A nanobody against a Hyphomicrobiales RNA-binding protein

A glutamate at the end of a strand sat in the middle of this site, with a short helix nearby and a proline-rich stretch off to one side. It belonged to an RNA-binding protein from Hyphomicrobiales, and the binder was a nanobody. All structures and binding changes here were computed, and none was checked by measurement.

The target: MARQRERTDPPEPASPARQRIDLFIWHARFLRSRSAAADLVRKGHVRVNALRVTQPGHSLKTGDVLTLALPGRTWIVRVEAFSERRGPAEAGLALYTRLDAAMDATSA

The starting nanobody: EVQLVESGGGVVQPGGSLRLSCVASRIIPRIEVMAWYRQTPGNQRDWLATIKRFGTTLYADSVKGRFTVSRDNAKNTVYLQMNSLRPEDTALYYCRDLIRGYWGQGTLVTVSS

Computed backbone of the complex, before any changes:
């Protein structure tokens, strides 16, 4: 695990219980900037639990299901956890599970 | 202060099985997204399996079908059931909290006749 310098930093607090939707979209690496994430929300391209949300500051909780109409593709994801910062790609993948066309069956 | 403790490593014959445990300390009040890695001398740690908060699991191709990751939230514990073990599975096995970035100290698995 080269370049895991953040592993040696002081322990971070417990993961947040909630997080703004624009931050989550950015931390999960669906878009390259927070402003792009906020724009996606403002333009009506995001649903939370089937309801359209246009406020970038909308508060998510774990277990929420997002529909993201991204350029060239649509994703349906379940929120798994929140991080305090945008980390490397593998950390972003840990924050959600894709529900559409993904492996849905839960083992264990 | 230790955050994650692996156990269950040992010496086993080829074709055998072991079950590893990873217990999160009270500093981690609830495990979120957890993973298992392994490392052989002179190499980087290799990802093996991930288990997410709501039970979704992912596996590296090298262990798919032989290893099973599971969780017991009441015990704040993640398990790795390893079946059909081979000599190439010999390594130091680590668990990791993927959200907080913590690593355990590792438990050694040796597969030899």
């Amino acid at each position: 695990m080269a370049r895991q310098r953040e592993r040696t930093d002081p322990p971070e607090p417990a993961s947040p219980a909630r997080q703004r939707i624009d931050l989550f979209i950015w931390h999960a690496r669906f878009l390259r900037s927070r402003s792009a994430a906020a724009d996606l929300v403002r333009k009506g391209h995001v649903r939370v639990n089937a309801l359209r949300v246009t406020q970038p500051g909308h508060s998510l909780k774990t277990g929420d299901v997002l529909t993201l109409a991204l350029p060239g593709r649509t994703w349906i994801v379940r929120v798994e956890a929140f991080s305090e910062r945008r980390g490397p790609a593998e950390a972003g993948l840990a924050l959600y599970t894709r529900l559409d066309a993904a492996m849905d069956a839960t083992s264990a | 202060e230790v955050q994650l403790v692996e156990s269950g490593g040992g010496v086993v014959q080829p074709g055998g099985s072991l079950r590893l445990s990873c217990v999160a300390s009270r500093i981690i009040p609830r495990i979120e997204v957890m993973a298992w890695y392994r490392q052989t001398p002179g190499n980087q740690r290799d990802w093996l399996a991930t288990i997410k908060r709501f039970g979704t699991t992912l596996y590296a191709d090298s262990v798919k079908g032989r290893f099973t990751v599971s969780r017991d939230n009441a015990k704040n514990t993640v398990y790795l059931q390893m079946n059909s073990l081979r000599p190439e599975d010999t390594a130091l096995y680590y668990c990791r909290d993927l959200i907080r970035g913590y690593w355990g100290q590792g438990t050694l698995v040796t597969v030899s006749s």

Numbering runs sequentially along each chain, without an antibody scheme. That glutamate, the target's Glu80, began among the nanobody's Lys52, Arg53 and Phe54. Each step edited the best design so far, the incumbent. Throughout, edited residues are the nanobody's and their contacts are the target's.

The first step was T56D in CDR2, where threonine hydrogen-bonded to Arg78 and lay against Thr97. Predicted binding was weaker. No reliable pose emerged. Aspartate might seem suited to arginine, but perhaps its charge came too near Glu80.

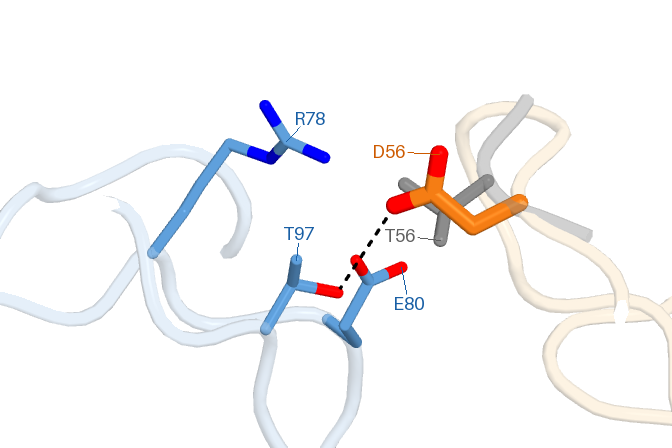
T56D near Arg78, Glu80 and Thr97, with the old side chain gray, the new orange and target residues blue. Each close-up shows one of several predicted models, with close polar atoms joined by dashes; the text follows the consensus of the predictions, so the two can differ.

Next came I28F+L58Y+L98I. Ile28 in CDR1 had no lasting partner, Leu58 in CDR2 grazed Met103, and Leu98 in CDR3 rested on Ala94. The variant ranked about level, so the incumbent stayed. In a shifted pose, Ile98 covered Glu90 and Ala94, while both new rings made only glancing contacts.

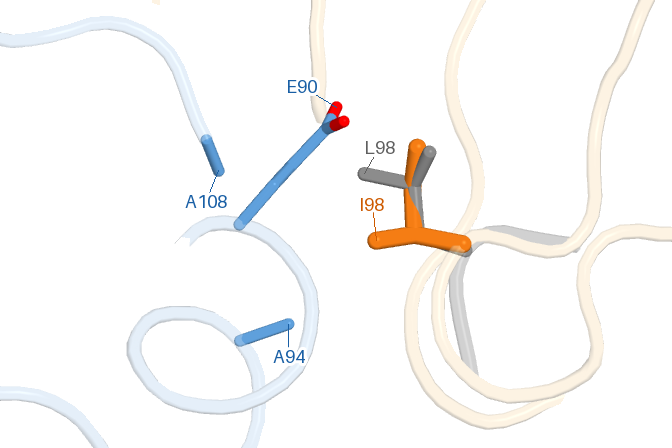
L98I near Glu90 and Ala94, with the old binder overlaid on the new pose.

R53P replaced a CDR2 arginine that lay against Thr62 and Glu80, its backbone hydrogen-bonded to the latter. This was predicted to improve binding and was kept. The pose moved, proline retained only the packing against Glu80, and the nanobody's Ile99 reached Ser83. Proline may have stiffened the loop in a useful shape.

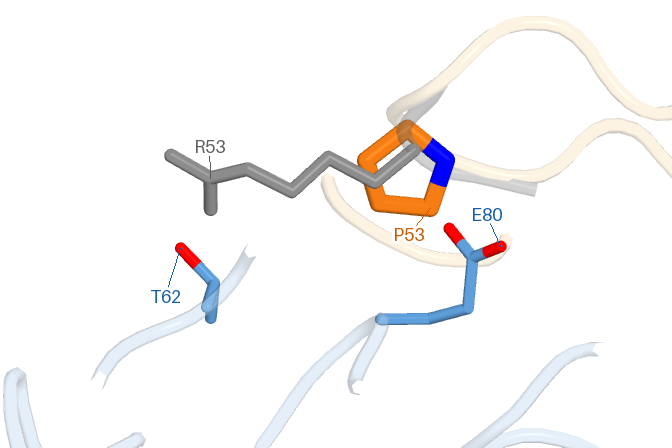
R53P beside Thr62 and Glu80.

Then came K52F+F54N+L98I. Lys52 lay along Glu80 and bonded to the Tyr96 backbone. Phe54 covered Thr62, Gly63 and Arg78, with a backbone bond to Glu80, while Leu98 skimmed the helix. Predicted binding was far weaker, and no pose was trustworthy. Losing both the lysine's amine and the ring at 54 plausibly undid CDR2's grip.

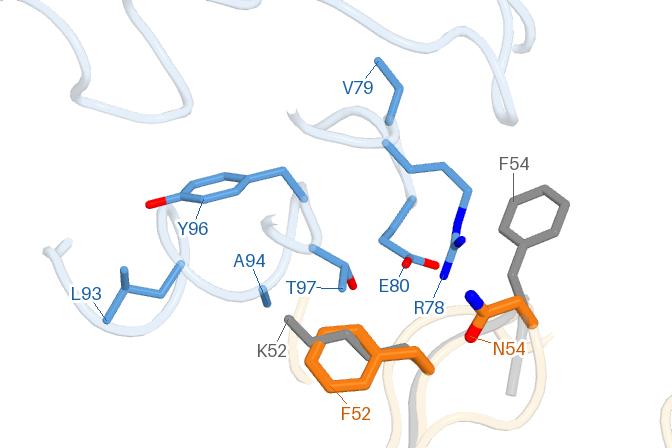
K52F and F54N near Arg78, Glu80 and Tyr96, overlaid on the earlier pose.

I28F+L98I revisited the unengaged Ile28 and Leu98, which brushed Glu90, Ala91 and Ala94. The pair ranked higher and became the incumbent. Phe28 met Glu12, and Ile98 settled against Glu90 and Ala94. The nanobody's Pro29 gained Ala14, and its Ile99 traded Ala81 for Leu95. Closer packing probably helped, though neither edit was tested alone.

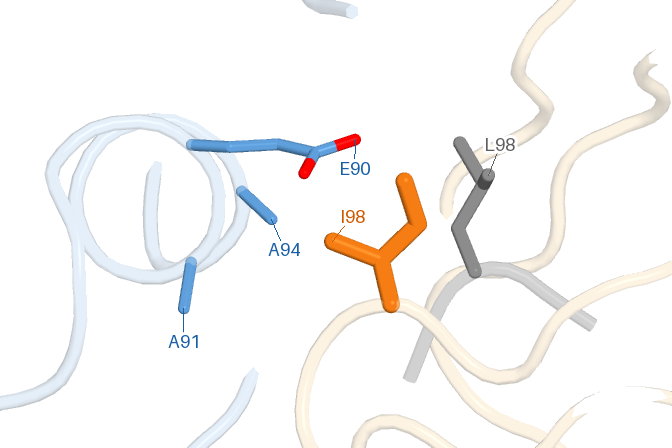
L98I beside Glu90, Ala91 and Ala94.

In F28Y+F54H+Y102R, Phe28 and CDR3's Tyr102 both started against Glu12, the tyrosine hydrogen-bonding to it, and Phe54 covered its patch around Gly63. The edits were predicted to impair binding greatly. Tyr28 loosened from Glu12, yet Arg102 formed a salt bridge there, and His54 kept its neighbors and added a bond to Glu80. New polar contacts can cost more in lost water than they repay, which may have happened here.

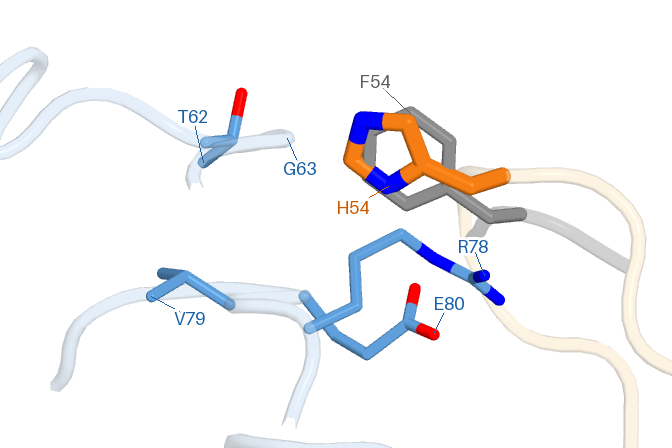
F54H among Thr62, Gly63, Arg78 and Glu80.

E32Q+K52N+R100Q touched all three loops. Glu32 bonded to Ser15 and lay against Ala81, Lys52 linked Glu80 with the Tyr96 backbone, and Arg100 skimmed Pro13 and Ser15. The variant ranked far lower and could not be placed reliably. One suspect was asparagine, probably too short to replace the lysine.

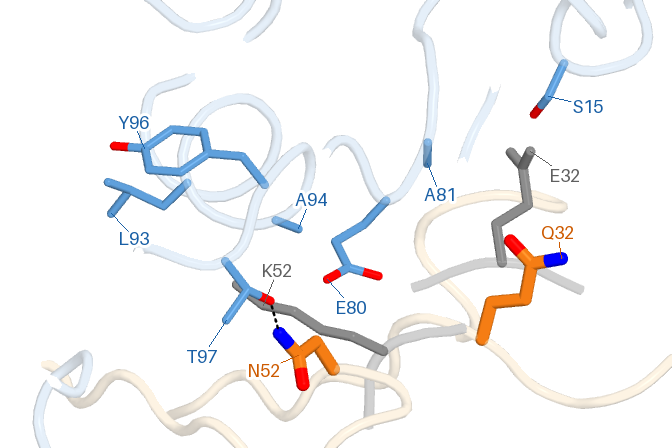
K52N and E32Q near Ser15, Glu80, Ala81 and Tyr96.

P53T+I99K changed the proline against Glu80 and the isoleucine against Ser83 and Leu95. Predicted binding was much weaker, with the pose uncertain. A looser CDR2 or a charge beside the oily Leu95 could have been responsible.

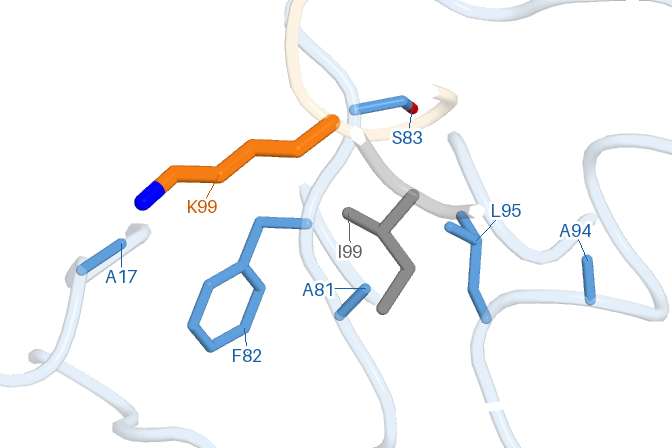
I99K near Ser83, Ala94 and Leu95.

The next step was V33A+T56N+L58Y. Val33 in CDR1 rested on Ala94, Thr56 engaged Arg78 and Thr97, and Leu58 met Asp104. Predicted binding was stronger, and all three edits were carried forward. Asn56 kept the Arg78 bond with a neutral amide, while Ala33 only grazed Ala94 and Tyr58 only Thr97. These lighter contacts did not explain the gain.

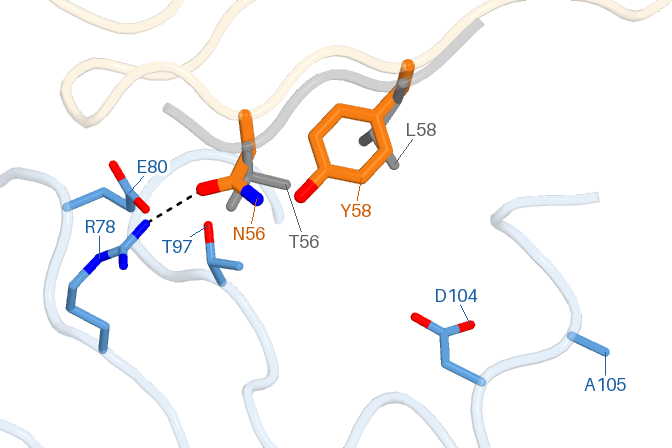
T56N and L58Y near Arg78, Thr97 and Asp104.

P29S+E32L+T57K followed. Pro29 now brushed Ala14, Glu32 bonded to Ser15, and Thr57 had no regular partner. This ranked higher and took over as incumbent. Leu32 lay against Ser15, Ser29 skimmed Glu12, and Lys57 stayed unengaged. Removing an acid and adding a base may have suited a site rich in glutamates.

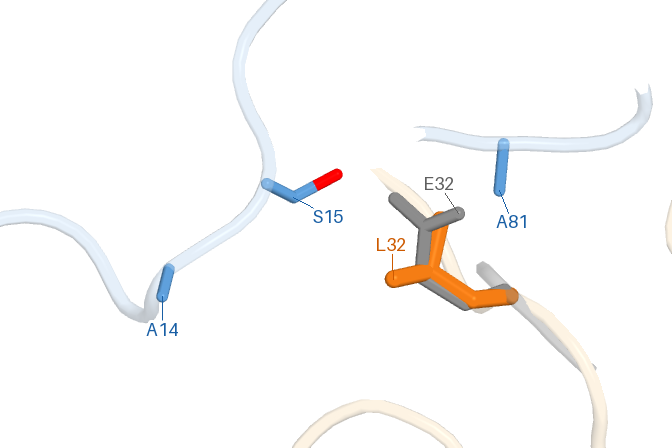
E32L beside Ala14, Ser15 and Ala81.

With P53L+Y58W+R100N, the starting contacts were Pro53 against Glu80, Tyr58 lightly on Thr97 and Asp104, and Arg100 against Pro13. The combination was predicted to impair binding severely. Without a dependable pose the cause was unclear, although the proline had again been removed.

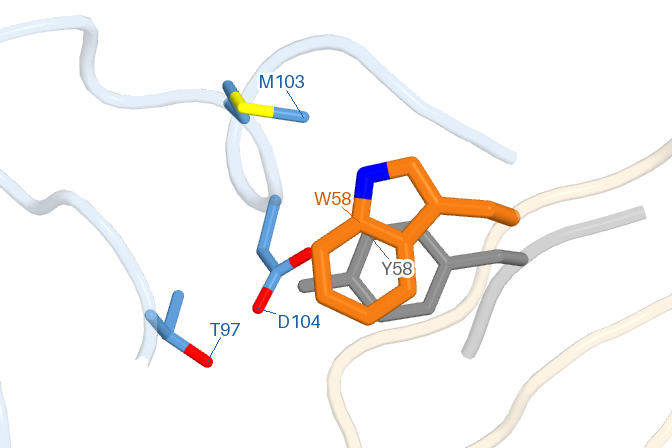
Y58W near Thr97, Met103 and Asp104.

F54W+I98T altered the ring over Thr62, Gly63, Arg78 and Glu80, and the isoleucine on Glu90 and Ala94. It ranked far lower. Tryptophan kept the same partners, but Thr98 lost Ala94. Reduced nonpolar cover on the helix was a plausible cause, as was the ring's extra bulk.

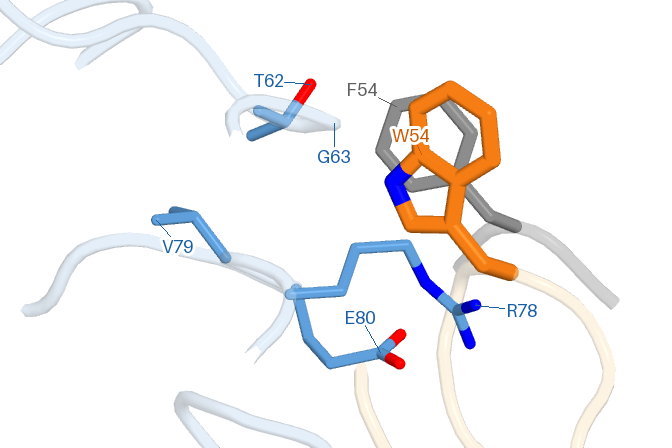
F54W among Thr62, Gly63, Arg78 and Glu80.

In K52D+F54W+Y102L, Lys52 had lain against Glu80 and Ala94 and bonded to the Leu93 and Tyr96 backbones. Phe54 held its usual patch, and Tyr102 grazed Pro13. Predicted binding was far weaker, and no convincing complex formed. Aspartate cannot donate those bonds and would probably repel Glu80, though it was not tested alone.

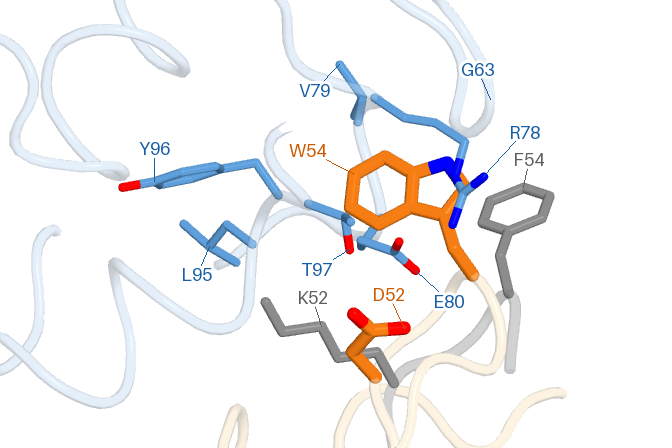
F54W and K52D near Gly63, Glu80 and Tyr96, overlaid on the earlier pose.

I27R+R100K replaced two residues resting on Pro13. Predicted binding was essentially unchanged, and the incumbent remained. Arg27 engaged Asp9 and bonded backbone to backbone with Glu12, Lys100 formed a salt bridge with Glu12, and the nanobody's Val2 touched it too. This probably flexible stretch seemed to accept different partners without rewarding them.

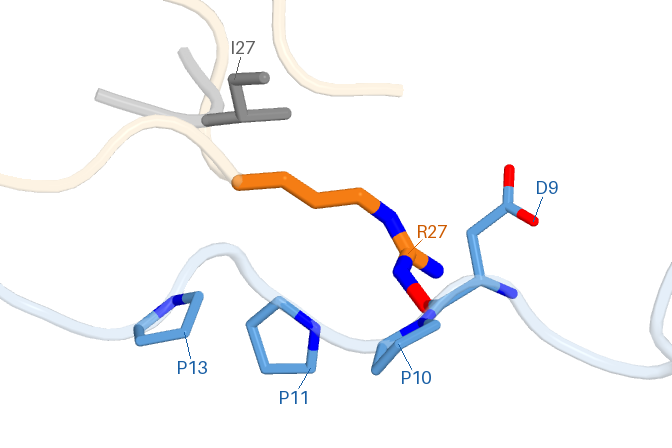
I27R near Asp9, Pro11 and Pro13.

Then came R30S+P53L+N56T. Arg30 in CDR1 skimmed Ser15, Pro16 and Thr62, Pro53 met Glu80, and Asn56 bonded to Arg78. The variant ranked much lower. Ser30 disengaged, and Thr56 touched Thr97 without the Arg78 bond. Leu53 gained Thr62 and a backbone bond to Glu80, and the nanobody's Leu32 and Ile99 reached Ala81. Those gains apparently could not offset losing the proline, the arginine or the Arg78 bond.

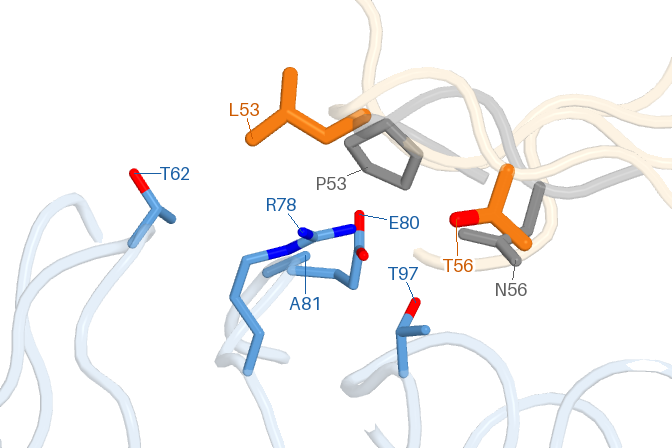
N56T and P53L near Thr62, Arg78, Glu80 and Thr97.

F54M changed only the ring covering Thr62, Gly63, Arg78 and Glu80. It was predicted to impair binding. Methionine kept everything except Gly63. Glycine leaves backbone exposed, and a flat ring likely covered it better than a flexible chain.

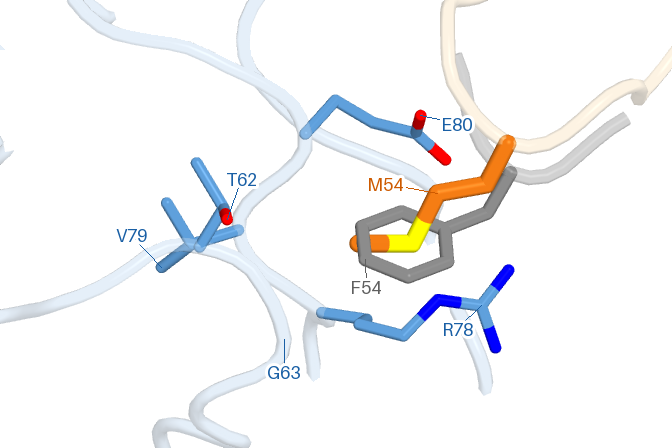
F54M among Thr62, Gly63, Arg78 and Glu80.

L32N replaced the leucine against Ser15. Predicted binding was weaker. Asparagine lost Ser15 and merely brushed Ala81, suggesting that leucine's nonpolar surface had been useful.

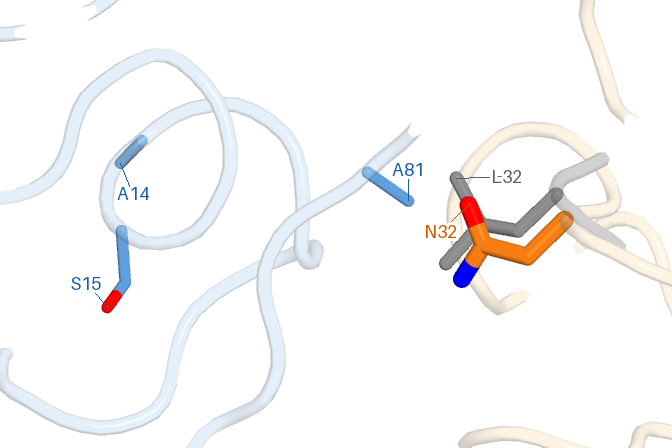
L32N near Ala14, Ser15 and Ala81.

F54I+I98R returned to the ring over Gly63 and the isoleucine on Glu90 and Ala94. This ranked far lower and yielded no credible pose. Isoleucine lacked the flat face, and arginine may have fitted poorly over Ala94 despite the nearby acid.

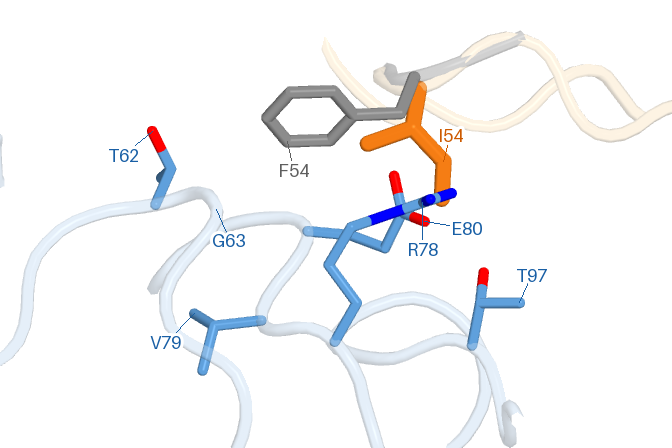
F54I near Thr62, Gly63, Arg78 and Glu80, overlaid on the earlier pose.

L32Y put a ring where leucine met Ser15. Predicted binding came out weaker. Tyrosine kept Ser15 and added Ala81, so the contacts alone did not explain the loss.

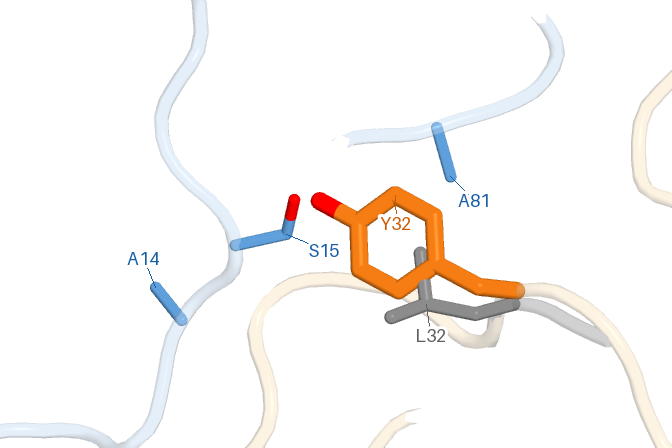
L32Y near Ala14, Ser15 and Ala81.

The best design overall was the incumbent established by P29S+E32L+T57K. It ranked far higher than the start, with a confidently modelled interface, and carried I28F+P29S+E32L+V33A+R53P+T56N+T57K+L58Y+L98I.

Its sequence: EVQLVESGGGVVQPGGSLRLSCVASRIFSRILAMAWYRQTPGNQRDWLATIKPFGNKYYADSVKGRFTVSRDNAKNTVYLQMNSLRPEDTALYYCRDIIRGYWGQGTLVTVSS

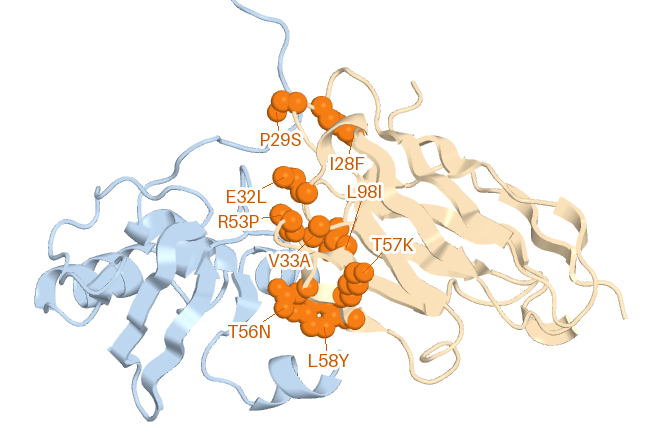
The final complex, target pale blue and nanobody pale orange, with changed side chains as orange spheres.

The predictions favored a binder built around the target's Glu80. In CDR2 that meant a long, positive Lys52 reaching the Leu93 and Tyr96 backbones, a rigid Pro53, a flat Phe54 over Thr62, Gly63 and Arg78, and a neutral hydrogen-bonding partner for Arg78 at position 56. In CDR3 they favored nonpolar Ile98 and Ile99 against the helix bearing Ala94 and Leu95, alongside the nanobody's Arg96, which paired with Glu90 but was never varied. In CDR1, leucine suited position 32 better than asparagine or tyrosine, while Ile27 and Phe28 joined CDR3's Arg100 on the target's Pro13.

Single edits argued against an acid at 56 and methionine at 54. Combined edits, whose blame was shared, argued against replacing Lys52 or Pro53, other substitutes for Phe54, and polar or charged side chains at 98 and 99. Extra contacts alone were a poor guide to stronger predicted binding.